A phenylalanine sits on a loop just beyond a greasy stretch of strand, with acidic residues nearby. It is the landmark of this binding site on an inducible metalloproteinase inhibitor-like protein from Centruroides.

The target sequence: MKLLIKSQLLLIFFVFIEGKPANVSVCSDPNEEFRLTGCEKQCSENIPEHCNGPRCMCKWDFARKGKKCVALKDCVRQFCTDPNAKFNSASGGERLCMSYGGIVYFDSFVPIPSCDCKPGYLHNCSLYNKCITEKECKNRMENPIKCF

The binder was a 125-residue nanobody, which started as: DVQLVESGGGLVQPGGSLRLSCAASGRILGILEWGWFRQAPGKAREFVVAIRFNGSTYDAVSLEGRFTISRDNAKNTVYLQINSLRPEDTAVYYCASKTVVRDEDSGRDVVEDYWGQGTLVTVSS

Backbone model:
Amino acid sequence: MKLLIKSQLLLIFFVFIEGKPANVSVCSDPNEEFRLTGCEKQCSENIPEHCNGPRCMCKWDFARKGKKCVALKDCVRQFCTDPNAKFNSASGGERLCMSYGGIVYFDSFVPIPSCDCKPGYLHNCSLYNKCITEKECKNRMENPIKCF
Amino acid sequence: DVQLVESGGGLVQPGGSLRLSCAASGRILGILEWGWFRQAPGKAREFVVAIRFNGSTYDAVSLEGRFTISRDNAKNTVYLQINSLRPEDTAVYYCASKTVVRDEDSGRDVVEDYWGQGTLVTVSS
Repeated sequence: MKLLIKSQLLLIFFVFIEGKPANVSVCSDPNEEFRLTGCEKQCSENIPEHCNGPRCMCKWDFARKGKKCVALKDCVRQFCTDPNAKFNSASGGERLCMSYGGIVYFDSFVPIPSCDCKPGYLHNCSLYNKCITEKECKNRMENPIKCF
Repeated sequence: DVQLVESGGGLVQPGGSLRLSCAASGRILGILEWGWFRQAPGKAREFVVAIRFNGSTYDAVSLEGRFTISRDNAKNTVYLQINSLRPEDTAVYYCASKTVVRDEDSGRDVVEDYWGQGTLVTVSS
């Protein structure tokens, strides 16, 4: 009786374990994968991460836009609307206008998709995606902005 | 001068998690980019993940999103969360920064690269 009860419980557990669709994708978007932990990028300005698993999350090099996962470079391109900027799929660096009109350059650790300012323009050092002229940058002595 | 100091390395089991920290000190005018790199014995140093001043993040494809960077600007500190650890994650982990400093010779602001001493992560079963 004791062994028969254990065998029935094992059969019930095996049926539930075996009944789980091992070969069925748990995610509806082909650019998603299930993660117990970890993060997915959001397709919004500055591309933040949300780390609230377990759930289906966008695969590497994709970002969440509503119910879809879109390629990260397409997301960056979508927000590259400044007429003084041009999308670069593998940008190496940026020129920045600092709080009081100083200009700095830094090269990224790795090439990344970016909305690069055209020659004659500089990135605003804030979180806004805007390109300004060097003349506009120098005027910051009178109208400083907060970077960082 | 600017210094970066990593902490949080140690021995962990496969499938475990670890959180590394890196604090910057010195005369810092701003940090434009933080990065984490790693170097396994006998291998070249490789990029892991970075965070830009605007908060956007970039990671290496081979890491499958298991590595998450975050920062605390008030503390000049960057973090690396490593999840689902594997034996191949065993390496010395380095933080790096692209930091705005005043160049004392020219009096101008410049961006310089800084590197920490590294912290060892060992994943063994």

Every structure and binding change here came from computer prediction, with nothing measured at the bench. A script chose the replacements, and each variant was compared with its parent, the best design up to that point. Numbering runs sequentially along each chain, without an antibody scheme.

In the starting model, that phenylalanine, the target's F109, was surrounded by the binder's E33, F37, A96 and K98. The target's strand residue F106 met side chains from all three CDR loops, while the binder's R52, D59 and K98 formed salt bridges with the target's E94, K41 and D107, respectively.

The first variant, V100I, left the predicted stability of the complex about unchanged. This CDR3 valine rested against the target's M98, and isoleucine kept that contact while also reaching the target's F148. The extra hydrophobic contact brought no clear benefit, so the starting design remained the parent.

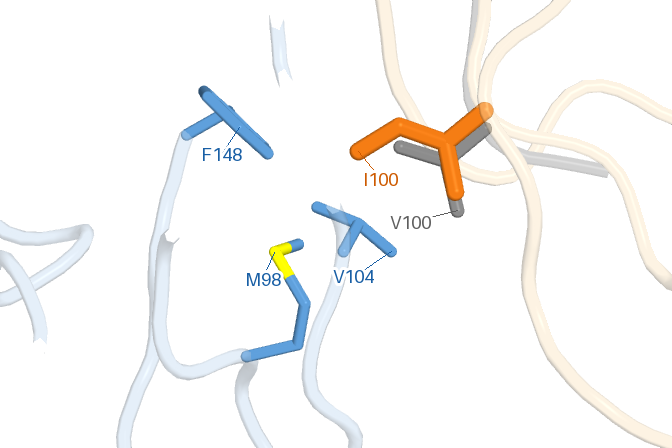
V100I beside the target's M98, V104 and F148, with the old side chain in gray, the new one in orange and target residues in blue. Throughout, dashed lines are the polar contacts of just the one model drawn; the description keeps to bonds found in a majority of the models.

With F53L and Y58W, both in CDR2, the binder was predicted to hold the target about as firmly. F53 had lain against the target's L96, F106, C125 and F148, whereas leucine met its Y128 and F148. Tryptophan kept the tyrosine's contact with the target's I112 and added neighboring P113. The binder also shifted, trading polar links to the target's K41 and E49 for others to its S91 and S108, so gains and losses may have canceled.

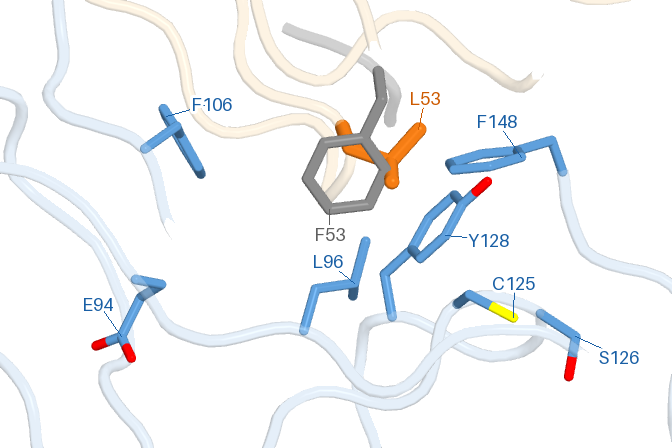
F53L among the target's L96, F106, C125, Y128 and F148.

For A96L in CDR3, the computed change in binding was a decrease. Both alanine and leucine touched the target's F109, and CDR2 even gained contacts with the target's Y128. A branched side chain may fit awkwardly here, but the contacts alone do not explain the loss.

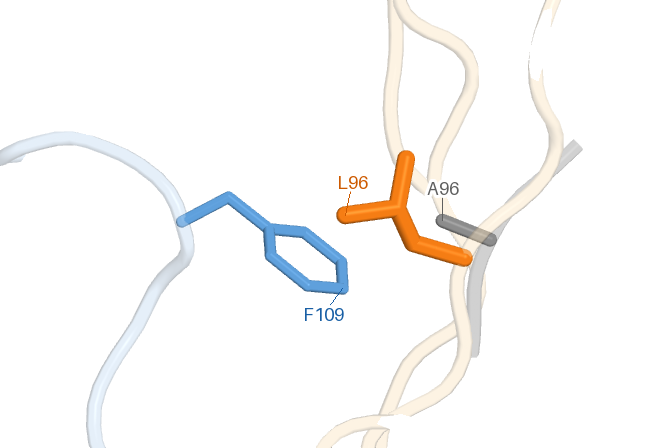
A96L next to the target's F109.

The binder bearing F53G and N54D was modelled as engaging the target about as tightly as the parent. Glycine gave up the ring's hydrophobic contacts and only grazed the target's Y128. Meanwhile position 54, previously at the fringe of the interface, settled against that tyrosine, as did the binder's R52. This new packing may have made up for the missing ring.

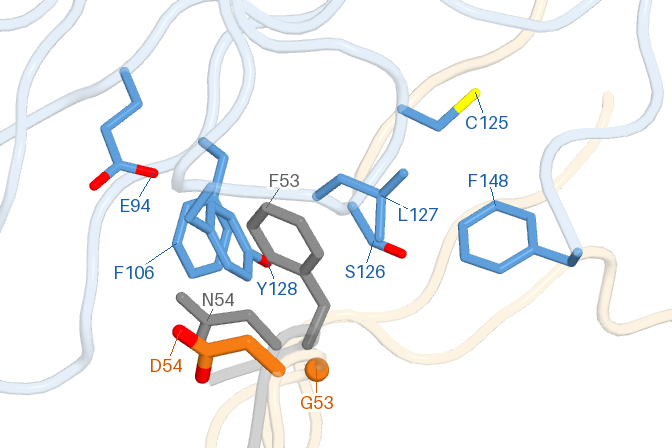
F53G and N54D near the target's F106, C125, Y128 and F148.

V111F made the binder less sticky toward the target in the prediction. This CDR3 valine lay on the target's strand residues V104 and F106. Phenylalanine kept both and added the target's Y105, while the binder's framework residue T68 lost touch with the target's C39. Perhaps the ring was too bulky to sit comfortably on the strand, though the contacts show no clear cause.

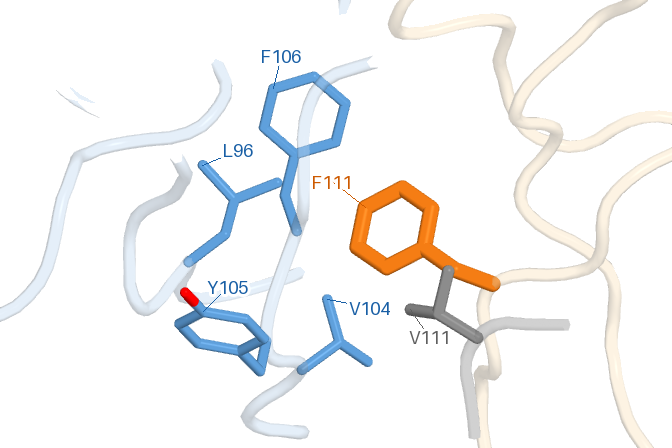
V111F against the target's V104, Y105 and F106.

Together, L32V and K98Y were predicted to destabilize the complex severely. In CDR1, the shorter valine kept the target's L96 and F106 but no longer reached its F148. In CDR3, K98 had run along the target from F106 to F109, making a salt bridge to D107 and a hydrogen bond to its backbone. Tyrosine preserved much of the packing but neither polar link. Losing the lysine's charged tip is a plausible cause, although this pair could not separate the two replacements.

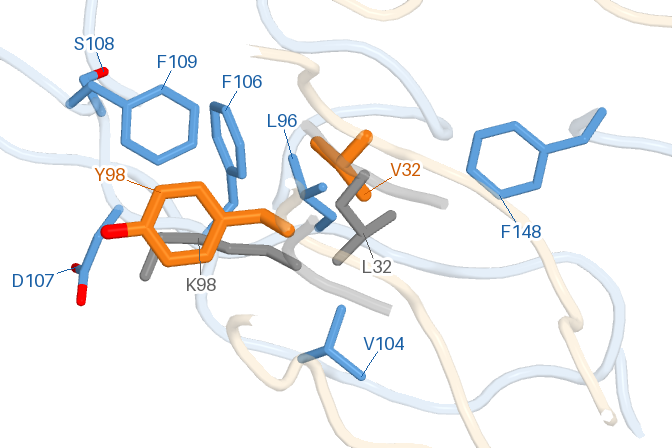
K98Y and L32V with the target's L96, F106, D107, F109 and F148.

With E33G and Y58L, the modelled binder held the target less firmly. E33 in CDR1 had leaned on the target's S108 and F109 and hydrogen-bonded to the F109 backbone, while glycine scarcely reached that loop. Leucine at 58 met the target's V110 instead of I112, and the binder's T57 lost its hydrogen bond to the target's E49. Either smaller side chain could have loosened the fit.

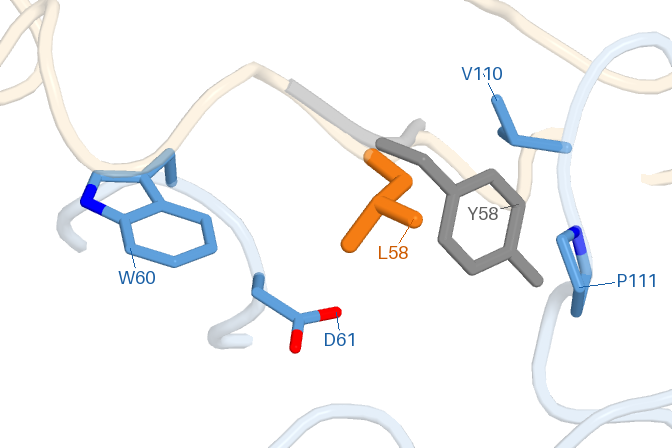
Y58L near the target's W60, D61, V110 and P111, with the old binder laid onto the new pose.

E33Q produced essentially no change in predicted binding. Glutamine has glutamate's length without its charge, and it retained both the packing on the target's F109 and the backbone hydrogen bond, though not the contact with its S108. In this parent, the charge seemed dispensable.

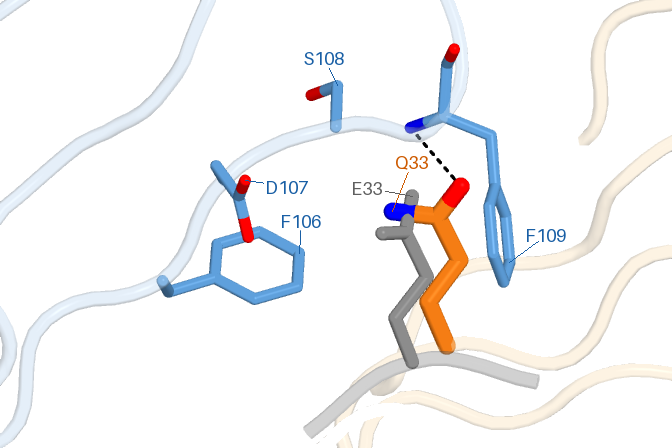
E33Q alongside the target's F106, D107, S108 and F109.

The variant carrying F53Y and A96M was expected to engage the target about as tightly as the parent. Tyrosine added a hydrogen bond to the target's E94, and methionine touched the target's F109, as alanine had. Elsewhere, the binder's E33 lost its hydrogen bond to the target's backbone, and its R52 came away from the target's I112. One replacement may have offset the other.

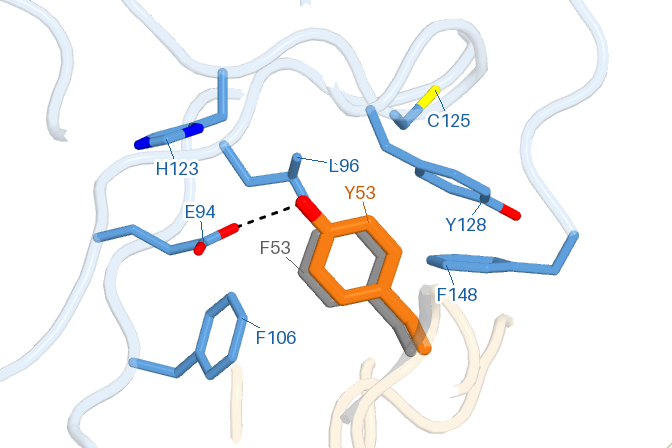
F53Y among the target's E94, L96, F106, Y128 and F148.

K98V left the binder far less sticky in the model. Valine still touched the target's F106 and F109 but lost every link to its D107 and S108. The binder shifted, and its R52 lost the salt bridge to the target's E94. This single replacement isolated the lysine's importance, and suggested that hydrophobic packing could not stand in for a long side chain with a charged, hydrogen-bonding tip.

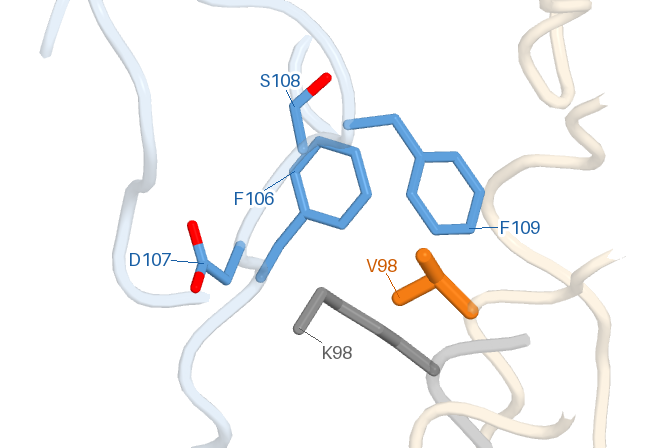
K98V facing the target's F106, D107, S108 and F109.

N54D with Y58H left the computed stability of the complex about where it was. Aspartate made no lasting contact, and histidine took over the tyrosine's place on the target's I112. The binder's K98 also lost its salt bridge to the target's D107 at no evident cost, hinting that the lysine's backbone hydrogen bond and reach mattered more than that charge pair.

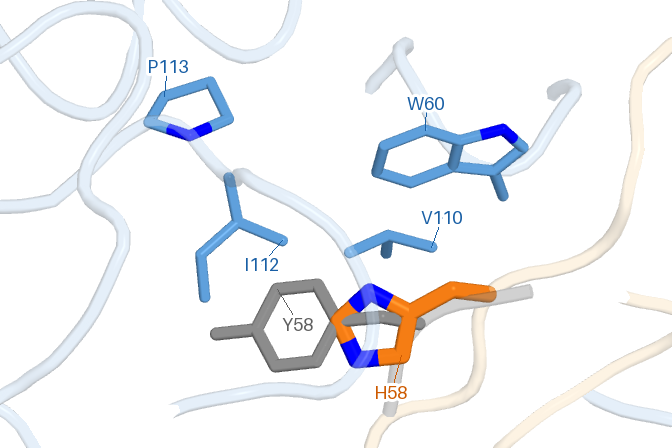
Y58H beside the target's W60, V110, I112 and P113.

With D59N, the binder was predicted to hold the target more firmly. This CDR2 aspartate had formed a salt bridge with the target's K41 and hydrogen bonds with its W60, while asparagine simply rested against the tryptophan. Fewer polar links do not obviously explain a gain. One possibility is that a neutral amide is easier to strip of water beside an aromatic ring. This variant became the parent.

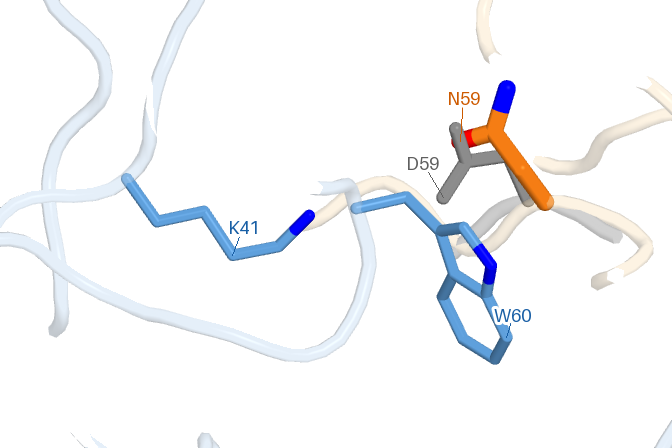
D59N with the target's K41 and W60.

For E33Q on the new parent, predicted binding decreased. Glutamine kept the local contacts and added a hydrogen bond to the target's S108, but the binder moved and its T57 parted from the target's K41 and E49. Those distant losses may explain why a previously harmless replacement now carried a cost.

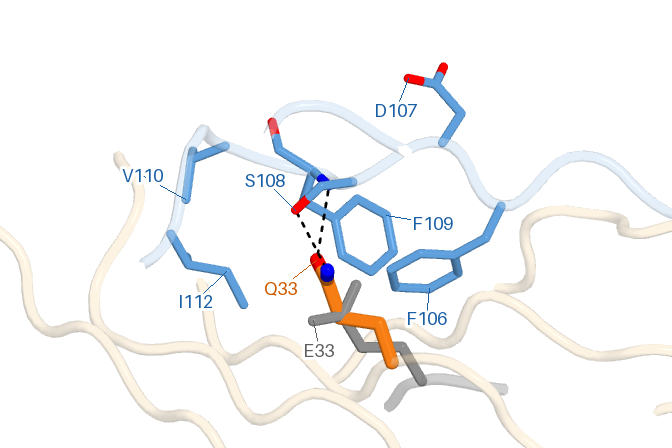
E33Q near the target's F106, S108, F109 and V110.

The binder bearing F53Y, this time without a second replacement, engaged the target more tightly than the parent in the prediction. The ring stayed on the target's L96, F106 and F148, added packing with its E94 and C125, and hydrogen-bonded to E94. Tyrosine seems well suited to a greasy patch with an acid at its rim. F53Y was carried forward alongside D59N.

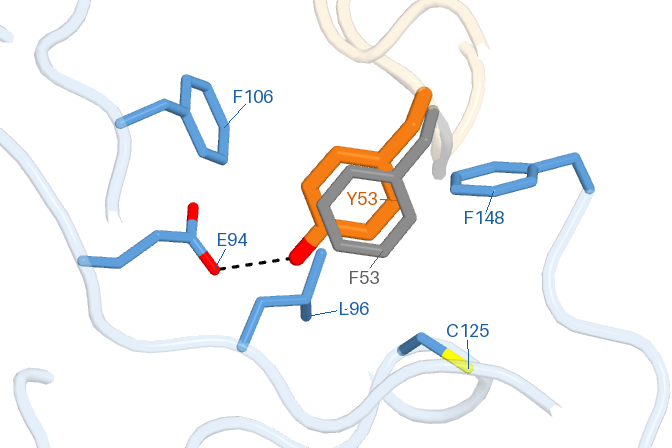
F53Y with the target's E94, L96, F106, C125 and F148.

L32R and R52Y together rendered the modelled binder far less sticky. Tyrosine at 52 reduced the salt bridge with the target's E94 to a hydrogen bond. Arginine at 32 took over that bridge, but left the target's M98 and brought a charge into hydrophobic surroundings. The binder's Y53 also lost its hold on the target's E94 and L96. The pair apparently disrupted a shared network, and neither can be blamed alone.

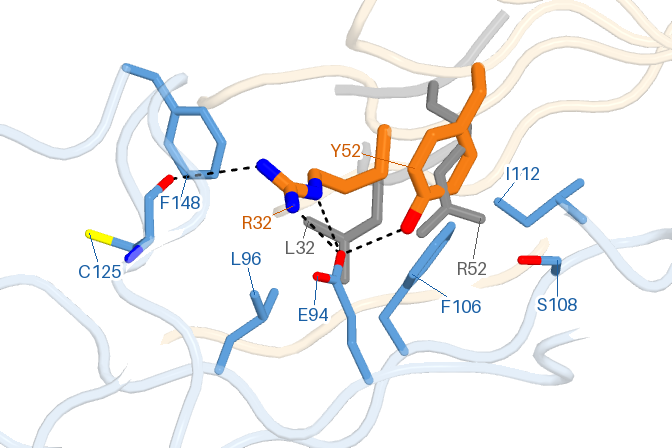
L32R and R52Y among the target's E94, L96, F106, I112, C125 and F148.

V100A and D109L, both in CDR3, were predicted to stabilize the complex. Position 100 only brushed the target before and after. The binder's D109 had hardly reached the target's V104, whereas leucine nestled against its M98, G102 and V104. Exchanging a charge for a hydrophobic side chain on this nonpolar surface is the likelier explanation, but neither replacement was tested alone. Both joined the parent.

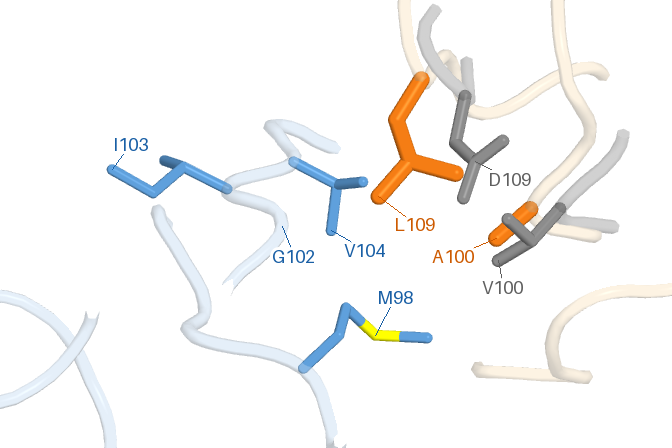
D109L and V100A by the target's M98, G102, I103 and V104.

With N59H and S97P, the binder was expected to hold the target less firmly. Histidine lost the asparagine's contact with the target's W60, and proline gave up the serine's faint touch on the target's F109. Proline also restricts the backbone, which may be why the adjacent K98 in CDR3 slipped off the target's F106. Either replacement could have contributed, and neither was kept.

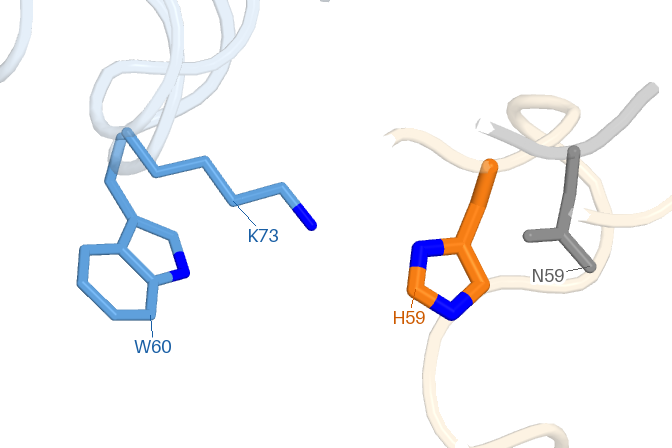
N59H near the target's W60 and K73.

G30E in CDR1 brought no real change in computed binding. Glutamate lay against the target's M98, which glycine had only skimmed, while the binder's L32 lost its own contact with that methionine. The packing seemed merely to be redistributed, and the parent stayed as it was.

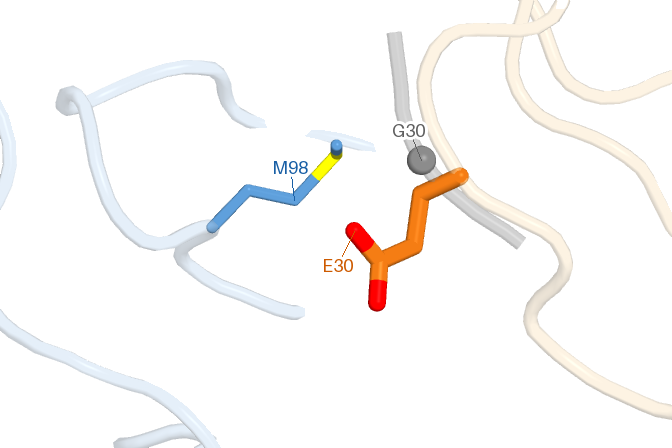
G30E next to the target's M98.

The best design overall carried F53Y, D59N, V100A and D109L. It was predicted to bind far better than the starting nanobody, with a confidently modelled interface.

Its sequence: DVQLVESGGGLVQPGGSLRLSCAASGRILGILEWGWFRQAPGKAREFVVAIRYNGSTYNAVSLEGRFTISRDNAKNTVYLQINSLRPEDTAVYYCASKTAVRDEDSGRLVVEDYWGQGTLVTVSS

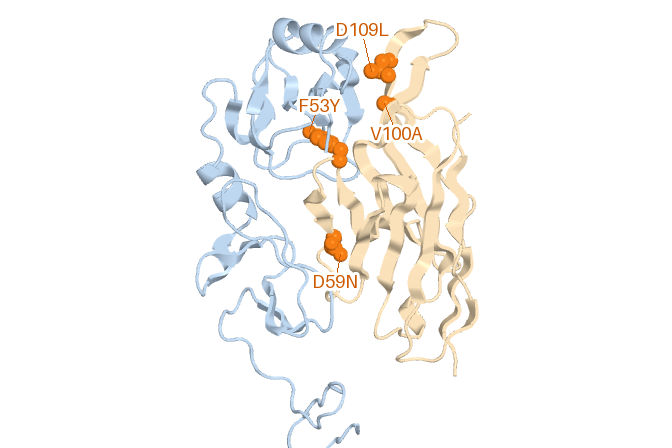
The whole final complex, with the target in pale blue, the binder in pale orange and the side chains that differ from the start as orange spheres.

Taken together, the predictions favored a binder that wrapped the target's F106 and F109 and hydrogen-bonded to the nearby backbone. Lysine at binder position 98 had the clearest support, reaching the backbone of the target's D107. Glutamate at 33 and a small alanine at 96 were the safest binder residues around the target's F109, alongside the framework's F37. Where the target's E94 bordered its hydrophobic strands, the preferred binder arrangement was leucine at 32, arginine at 52 for the salt bridge and tyrosine at 53 for both packing and a hydrogen bond. Neutral asparagine at 59 suited the target's W60, and the binder's L109, paired with A100, suited the patch around the target's M98 and V104.

The predictions argued most strongly against replacing the binder's K98 or combining L32R with R52Y. They also disfavored leucine at binder position 96, phenylalanine in place of the compact valine at 111, and the pairs E33G with Y58L and N59H with S97P. Added contacts alone were a poor guide, and a replacement tolerated in one parent needed checking again in the next.